Client: My target is a DNA-binding protein from the Parcubacteria group: MAEINNVAAVLATKTVKGGGRTYFFDLRESKKGNKYVQVTESRRGQDGQNIRNTLFLFPDHAQEFQSALNEIIEQV

My starting antibody Fv is: VH: QVQLVQSGAEVKKPGASVKVSCKASGYTFTKYGIVWVRQAPGQGLEWMGDLYIKKEKRFYSENFKGRVTMTRDTSTSTVYMELSSLRSEDTAVYYCAREEIYLGYFDHWGQGTLVTVSS VL: DIQMTQSPSSLSASVGDRVTITCQASQDIDSYLSWYQQKPGKAPKLLIYYTDNLADGVPSRFSGSGSGQDYTLTISSLQPEDFATYYCLQSYRNLDTFGQGTKLEIK

Where does it sit?

Consultant: On a patch of strands and loops. Numbering each chain sequentially, heavy-chain Y102 and L103 together cover target Y36, F56 and F58, while salt bridges reach target R28, K31, K32 and D60. All structures and binding outcomes here are computed, not measured.

Client: What does heavy-chain G33D + light-chain Y92L do?

Consultant: The glycine has no lasting contact, and the tyrosine only grazes target V7, A8 and K31. Predicted affinity rises, and this mutant becomes the parent. The antibody shifts, the aspartate pairs with target K32, and the leucine rests on target V7 and A8, with a backbone hydrogen bond to A8. Either mutation could be responsible.

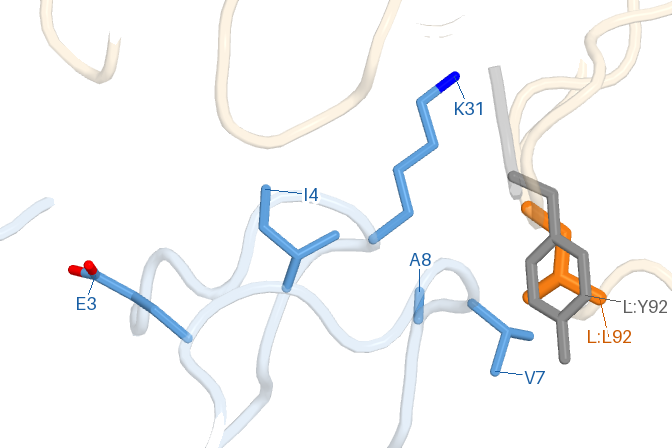
Light-chain Y92L near target V7, A8 and K31, with the old side chain gray, the new one orange and target residues blue. In every panel, a dashed line is a polar contact in that particular model; only those that persist from model to model count as bonds in the text.

Client: And heavy-chain D50E + light-chain S91L?

Consultant: The aspartate forms a salt bridge with target K32, and the serine brushes target K31. The mutant is expected to be a weaker binder, so the parent stays. Its placement is uncertain, but the longer side chains may crowd those lysines.

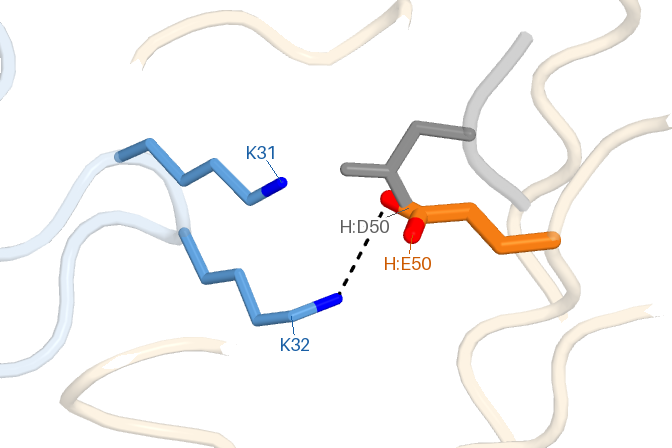
Heavy-chain D50E beside target K31 and K32.

Client: What about heavy-chain D50W+L103E?

Consultant: The aspartate pairs with target K32, and the leucine lies against target Y36, F56 and F58. Predicted affinity falls sharply, with no reliable model of the complex. Losing a salt bridge and putting charge against aromatic rings could both be costly.

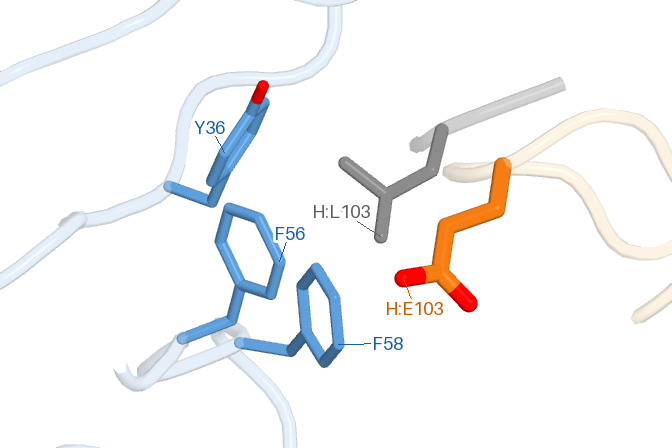
Heavy-chain L103E against target Y36, F56 and F58.

Client: How does heavy-chain Y102P + light-chain D96S fare?

Consultant: The tyrosine contacts target N34, Y36, F58 and P59, and the aspartate pairs with target K31. This mutant is far inferior by the score, and its contacts are unresolved. Proline probably sacrifices packing and constrains the loop, while serine cannot balance the lysine's charge.

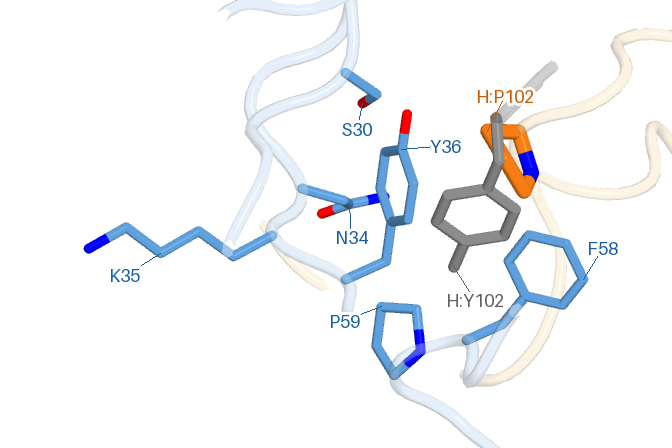
Heavy-chain Y102P near target N34, Y36, F58 and P59.

Client: Suppose it is heavy-chain Y102W + light-chain S91N.

Consultant: The tyrosine covers that same patch, and the serine grazes target K31. Predicted affinity is lower. Tryptophan keeps the packing and adds a hydrogen bond to the backbone of target K35, while asparagine stays marginal. Heavy-chain K31 loses its salt bridge to target D60, perhaps the price of fitting a larger ring.

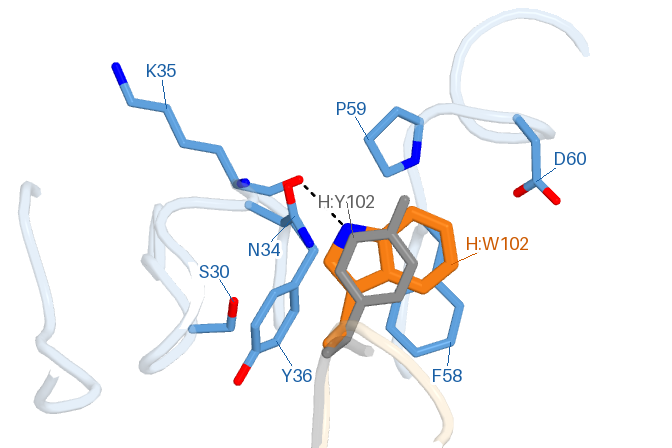
Heavy-chain Y102W with target K35, Y36, F58 and D60.

Client: And heavy-chain Y102M + light-chain S91E?

Consultant: These again replace the ring on target Y36 and F58 and the serine near target K31. The mutant is predicted to bind much more weakly. No dependable arrangement emerges, though flexible methionine may be a poor substitute for a flat ring.

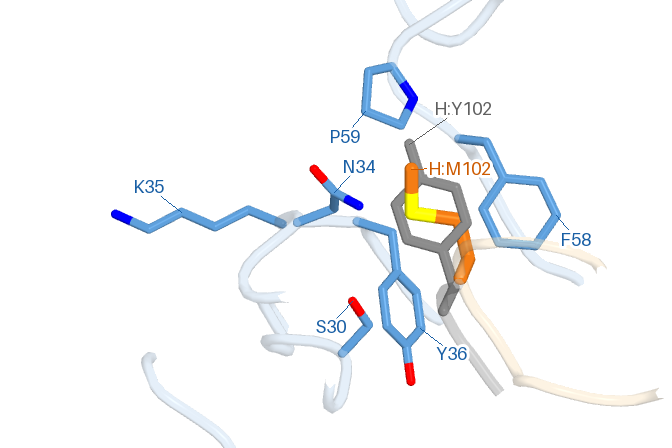
Heavy-chain Y102M beside target Y36, F58 and P59.

Client: What happens with heavy-chain K31W+D33A?

Consultant: The antibody's lysine pairs with target D60, and its aspartate with target K32. Predicted affinity falls steeply. The complex cannot be placed with confidence, plausibly because neither replacement can form a salt bridge.

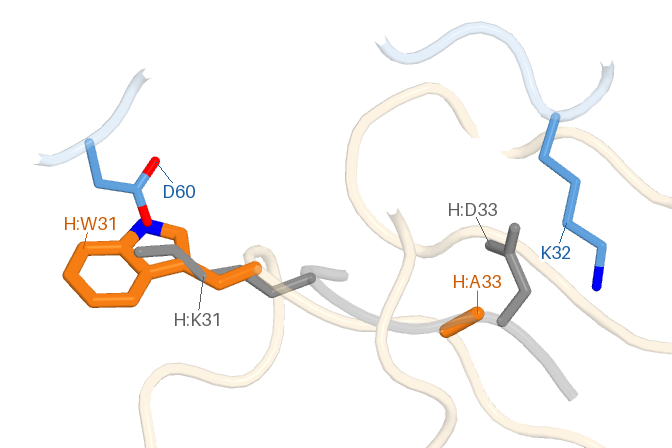
Heavy-chain K31W+D33A with target K32 and D60.

Client: How about light-chain N94D+D96E?

Consultant: The asparagine hydrogen-bonds to target K31 and, backbone to backbone, to target N6. The aspartate also pairs with that lysine. This is expected to be a weaker binder. Glutamate keeps the salt bridge, but the new aspartate, though still bonded to target N6, loses the backbone pairing and the lysine contact, which may explain the drop.

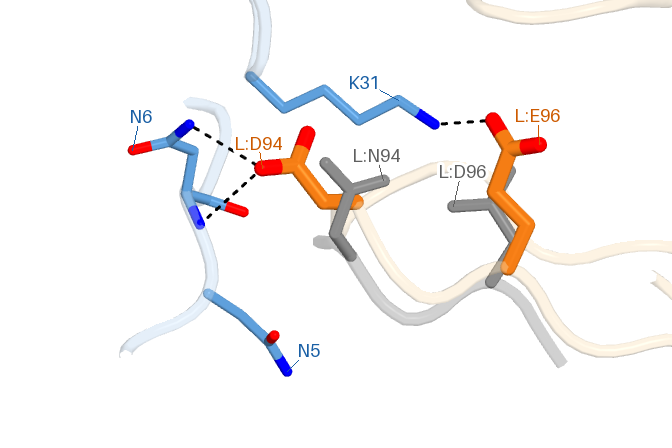
Light-chain N94D+D96E near target N6 and K31.

Client: And light-chain Y32E+N94I?

Consultant: The tyrosine touches target A8 and hydrogen-bonds to target Y36, while the asparagine holds target N6 and K31. Predicted affinity is essentially unchanged, and the parent is retained. Glutamate pairs with target R28, and isoleucine keeps the backbone bond and the packing against the lysine. Heavy-chain K31 loses target D60, so gains and losses may cancel.

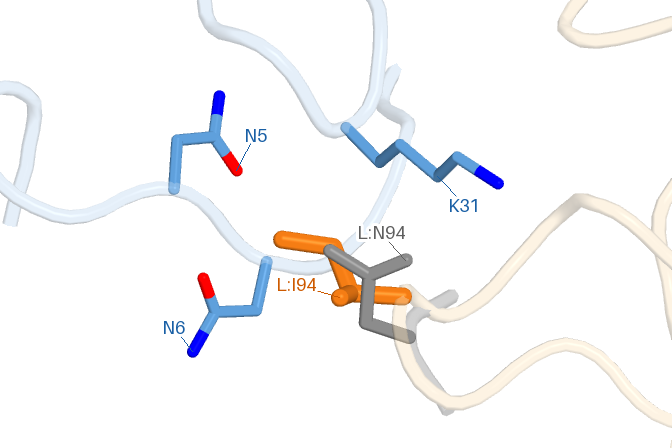
Light-chain N94I beside target N6 and K31.

Client: What of heavy-chain D50N+L103F?

Consultant: The aspartate pairs with target K32, and the leucine fits against target Y36, F56 and F58. By the score, the mutant is far inferior, and it has no trustworthy bound structure. The missing charge, the bulkier ring or both could be at fault.

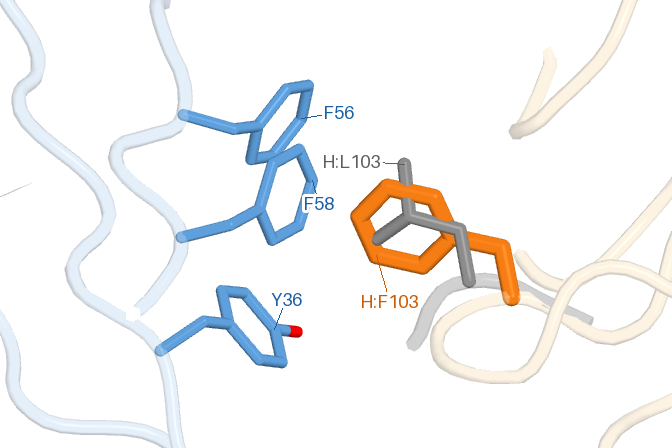
Heavy-chain L103F against target Y36, F56 and F58.

Client: Take heavy-chain D50N + light-chain D30T, then.

Consultant: These aspartates form salt bridges with target K32 and R28, respectively. Predicted affinity falls. Asparagine hardly reaches the lysine, and threonine makes no stable contact. Heavy-chain I101 picks up target K32 and light-chain Y50 bonds to target R28, but these neutral contacts apparently cannot replace the charge pairs.

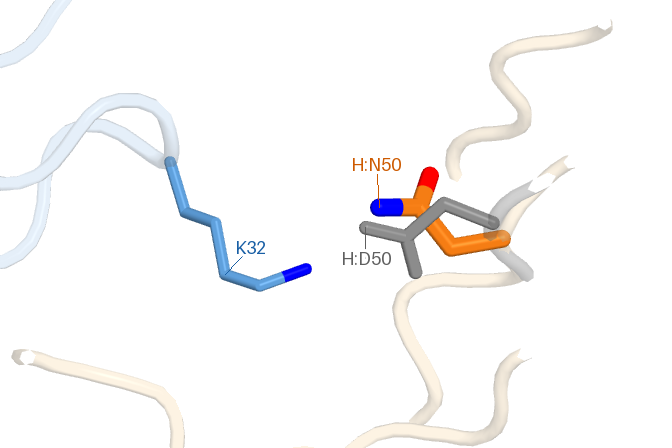
Heavy-chain D50N next to target K32.

Client: What does heavy-chain D50Q+E99Y give?

Consultant: Both acids pair with target K32, and the glutamate also pairs with target K31. The mutant is expected to be a much weaker binder. Its geometry is uncertain, but removing negative charge around neighbouring lysines is a likely cause.

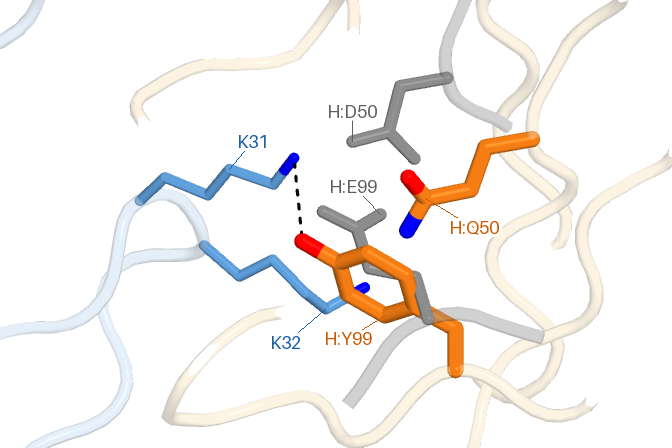
Heavy-chain D50Q+E99Y with target K31 and K32.

Client: And light-chain L92Y+N94L?

Consultant: The parent's leucine sits on target V7 and A8, and its asparagine bonds to target N6 and K31. Predicted affinity rises greatly, making this the new parent. The restored tyrosine keeps the packing and backbone bond at its position. The new leucine retains the backbone bond to target N6 and lies against both N6 and K31, possibly suiting the lysine's hydrocarbon stem. Heavy-chain contacts also rearrange, with Y52 bonding to target N34 and F59 meeting target K32, so neither mutation earns sole credit.

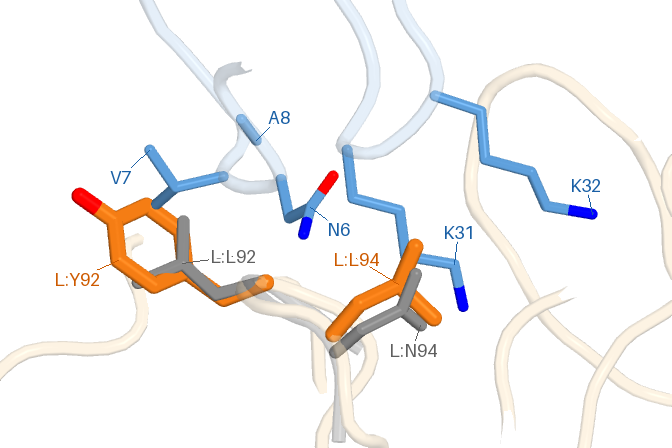
Light-chain L92Y+N94L along target N6, V7, A8 and K31.

Client: How does heavy-chain L103M + light-chain D96K compare?

Consultant: The leucine covers target Y36, F56 and F58, and the aspartate pairs with target K31. Predicted affinity is far lower, with no convincing placement. The new lysine probably repels the target's, although methionine may contribute too.

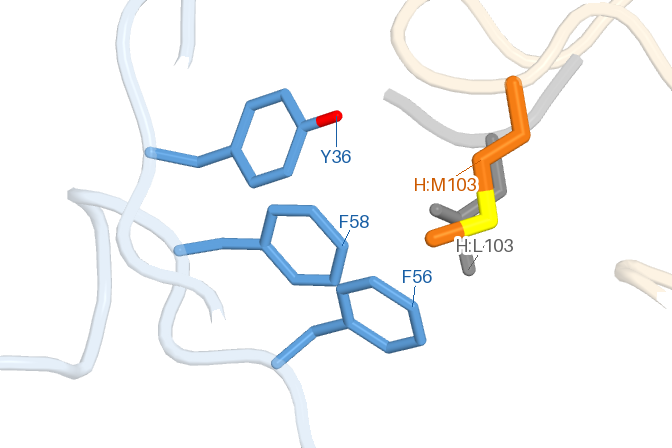
Heavy-chain L103M near target Y36, F56 and F58.

Client: What about heavy-chain F59V+Y102D?

Consultant: The phenylalanine leans on target K32, and the tyrosine spans target N34, K35, Y36, F58 and P59. This mutant is predicted to bind far more weakly. Its contacts cannot be assigned, but both mutations remove rings, and aspartate seems ill suited to an aromatic surface.

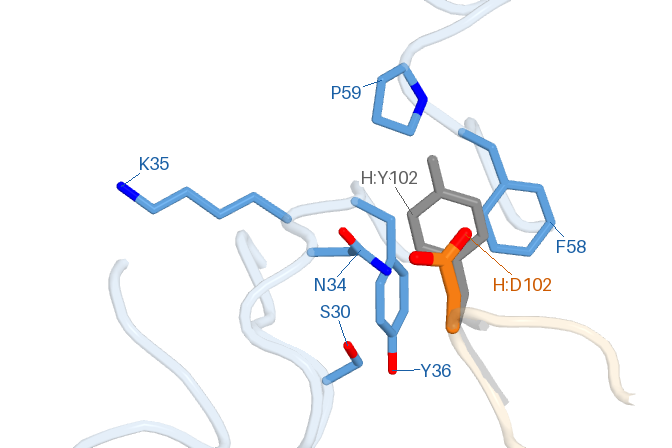
Heavy-chain Y102D beside target K35, Y36, F58 and P59.

Client: And light-chain R93A+L95P?

Consultant: The arginine rests on target V7, while the leucine has no persistent target contact. The mutant is superior by the score and becomes the parent. Alanine still touches target V7, and proline stays out of contact. Heavy-chain F59 moves from target K32 to N6, and hydrogen bonds from heavy-chain Y52 to target N34 and heavy-chain I101 to target S30 disappear. The contacts do not explain the gain; proline might steady the loop.

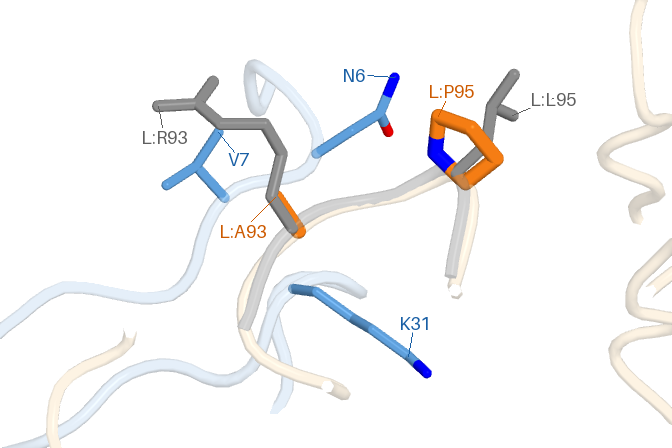
Light-chain R93A+L95P near target N6, V7 and K31.

Client: What happens with heavy-chain I101L+Y102L?

Consultant: The isoleucine's backbone hydrogen-bonds to target N34, and the tyrosine spreads over target N34, K35, Y36, F58 and P59. Predicted affinity falls a long way. The backbone bond is lost, heavy-chain L102 misses target K35 and P59, and heavy-chain L103 slips off target F58. The whole loop seems to sit less snugly.

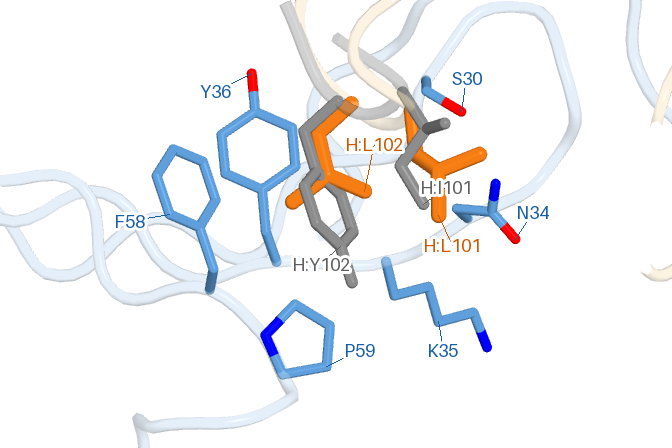
Heavy-chain I101L+Y102L with target S30, N34, Y36 and F58.

Client: And heavy-chain L103Y + light-chain D96N?

Consultant: The leucine contacts target Y36, F56 and F58, and the aspartate pairs with target K31. This mutant is predicted to bind more weakly. Tyrosine keeps the packing and adds a hydrogen bond to target Q38, but asparagine offers the lysine only a hydrogen bond. The lost charge may outweigh the gain, or the ring may fit less well.

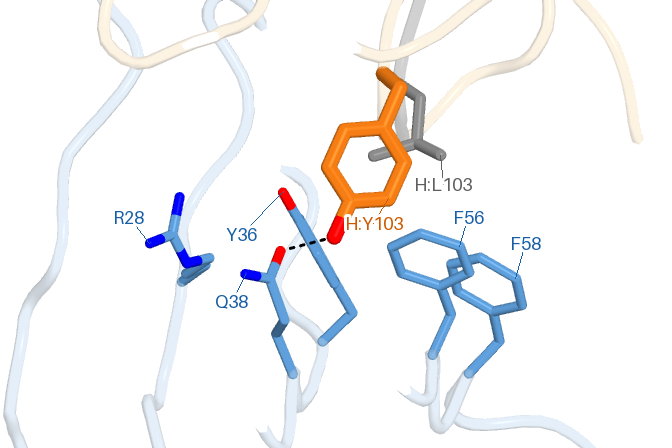
Heavy-chain L103Y among target Y36, Q38, F56 and F58.

Client: Which design comes out best overall?

Consultant: The one carrying heavy-chain G33D and light-chain R93A+N94L+L95P, with light-chain Y92 restored. Its modelled interface is confident, and its predicted affinity is far higher than the starting antibody's. Its sequence is: VH: QVQLVQSGAEVKKPGASVKVSCKASGYTFTKYDIVWVRQAPGQGLEWMGDLYIKKEKRFYSENFKGRVTMTRDTSTSTVYMELSSLRSEDTAVYYCAREEIYLGYFDHWGQGTLVTVSS VL: DIQMTQSPSSLSASVGDRVTITCQASQDIDSYLSWYQQKPGKAPKLLIYYTDNLADGVPSRFSGSGSGQDYTLTISSLQPEDFATYYCLQSYALPDTFGQGTKLEIK

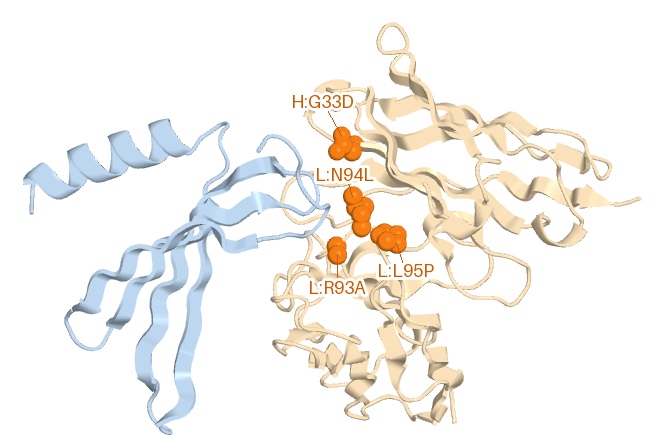
The final complex, with the target pale blue, the antibody pale orange and side chains that differ from the start as orange spheres.

Client: So what does this target want from a binder?

Consultant: The predictions favor acids around target K31 and K32, supplied by heavy-chain D33, D50 and E99 and light-chain D96. Further charge pairs join light-chain D30 to target R28 and heavy-chain K31 to target D60.

On the aromatic face of target Y36, F56 and F58, they favor tyrosine at heavy-chain 102 and leucine at 103, beside the backbone bond from heavy-chain I101. Along target N6 to A8, they favor a light-chain loop that pairs backbone with backbone, carrying tyrosine at 92, a small alanine at 93, a nonpolar leucine at 94 and proline at 95.

They argue against neutralizing, reversing or lengthening the acids facing those lysines, and against replacing heavy-chain Y102 or L103, even with a residue that adds a hydrogen bond. Because the mutations come in pairs, each single-position preference remains an inference.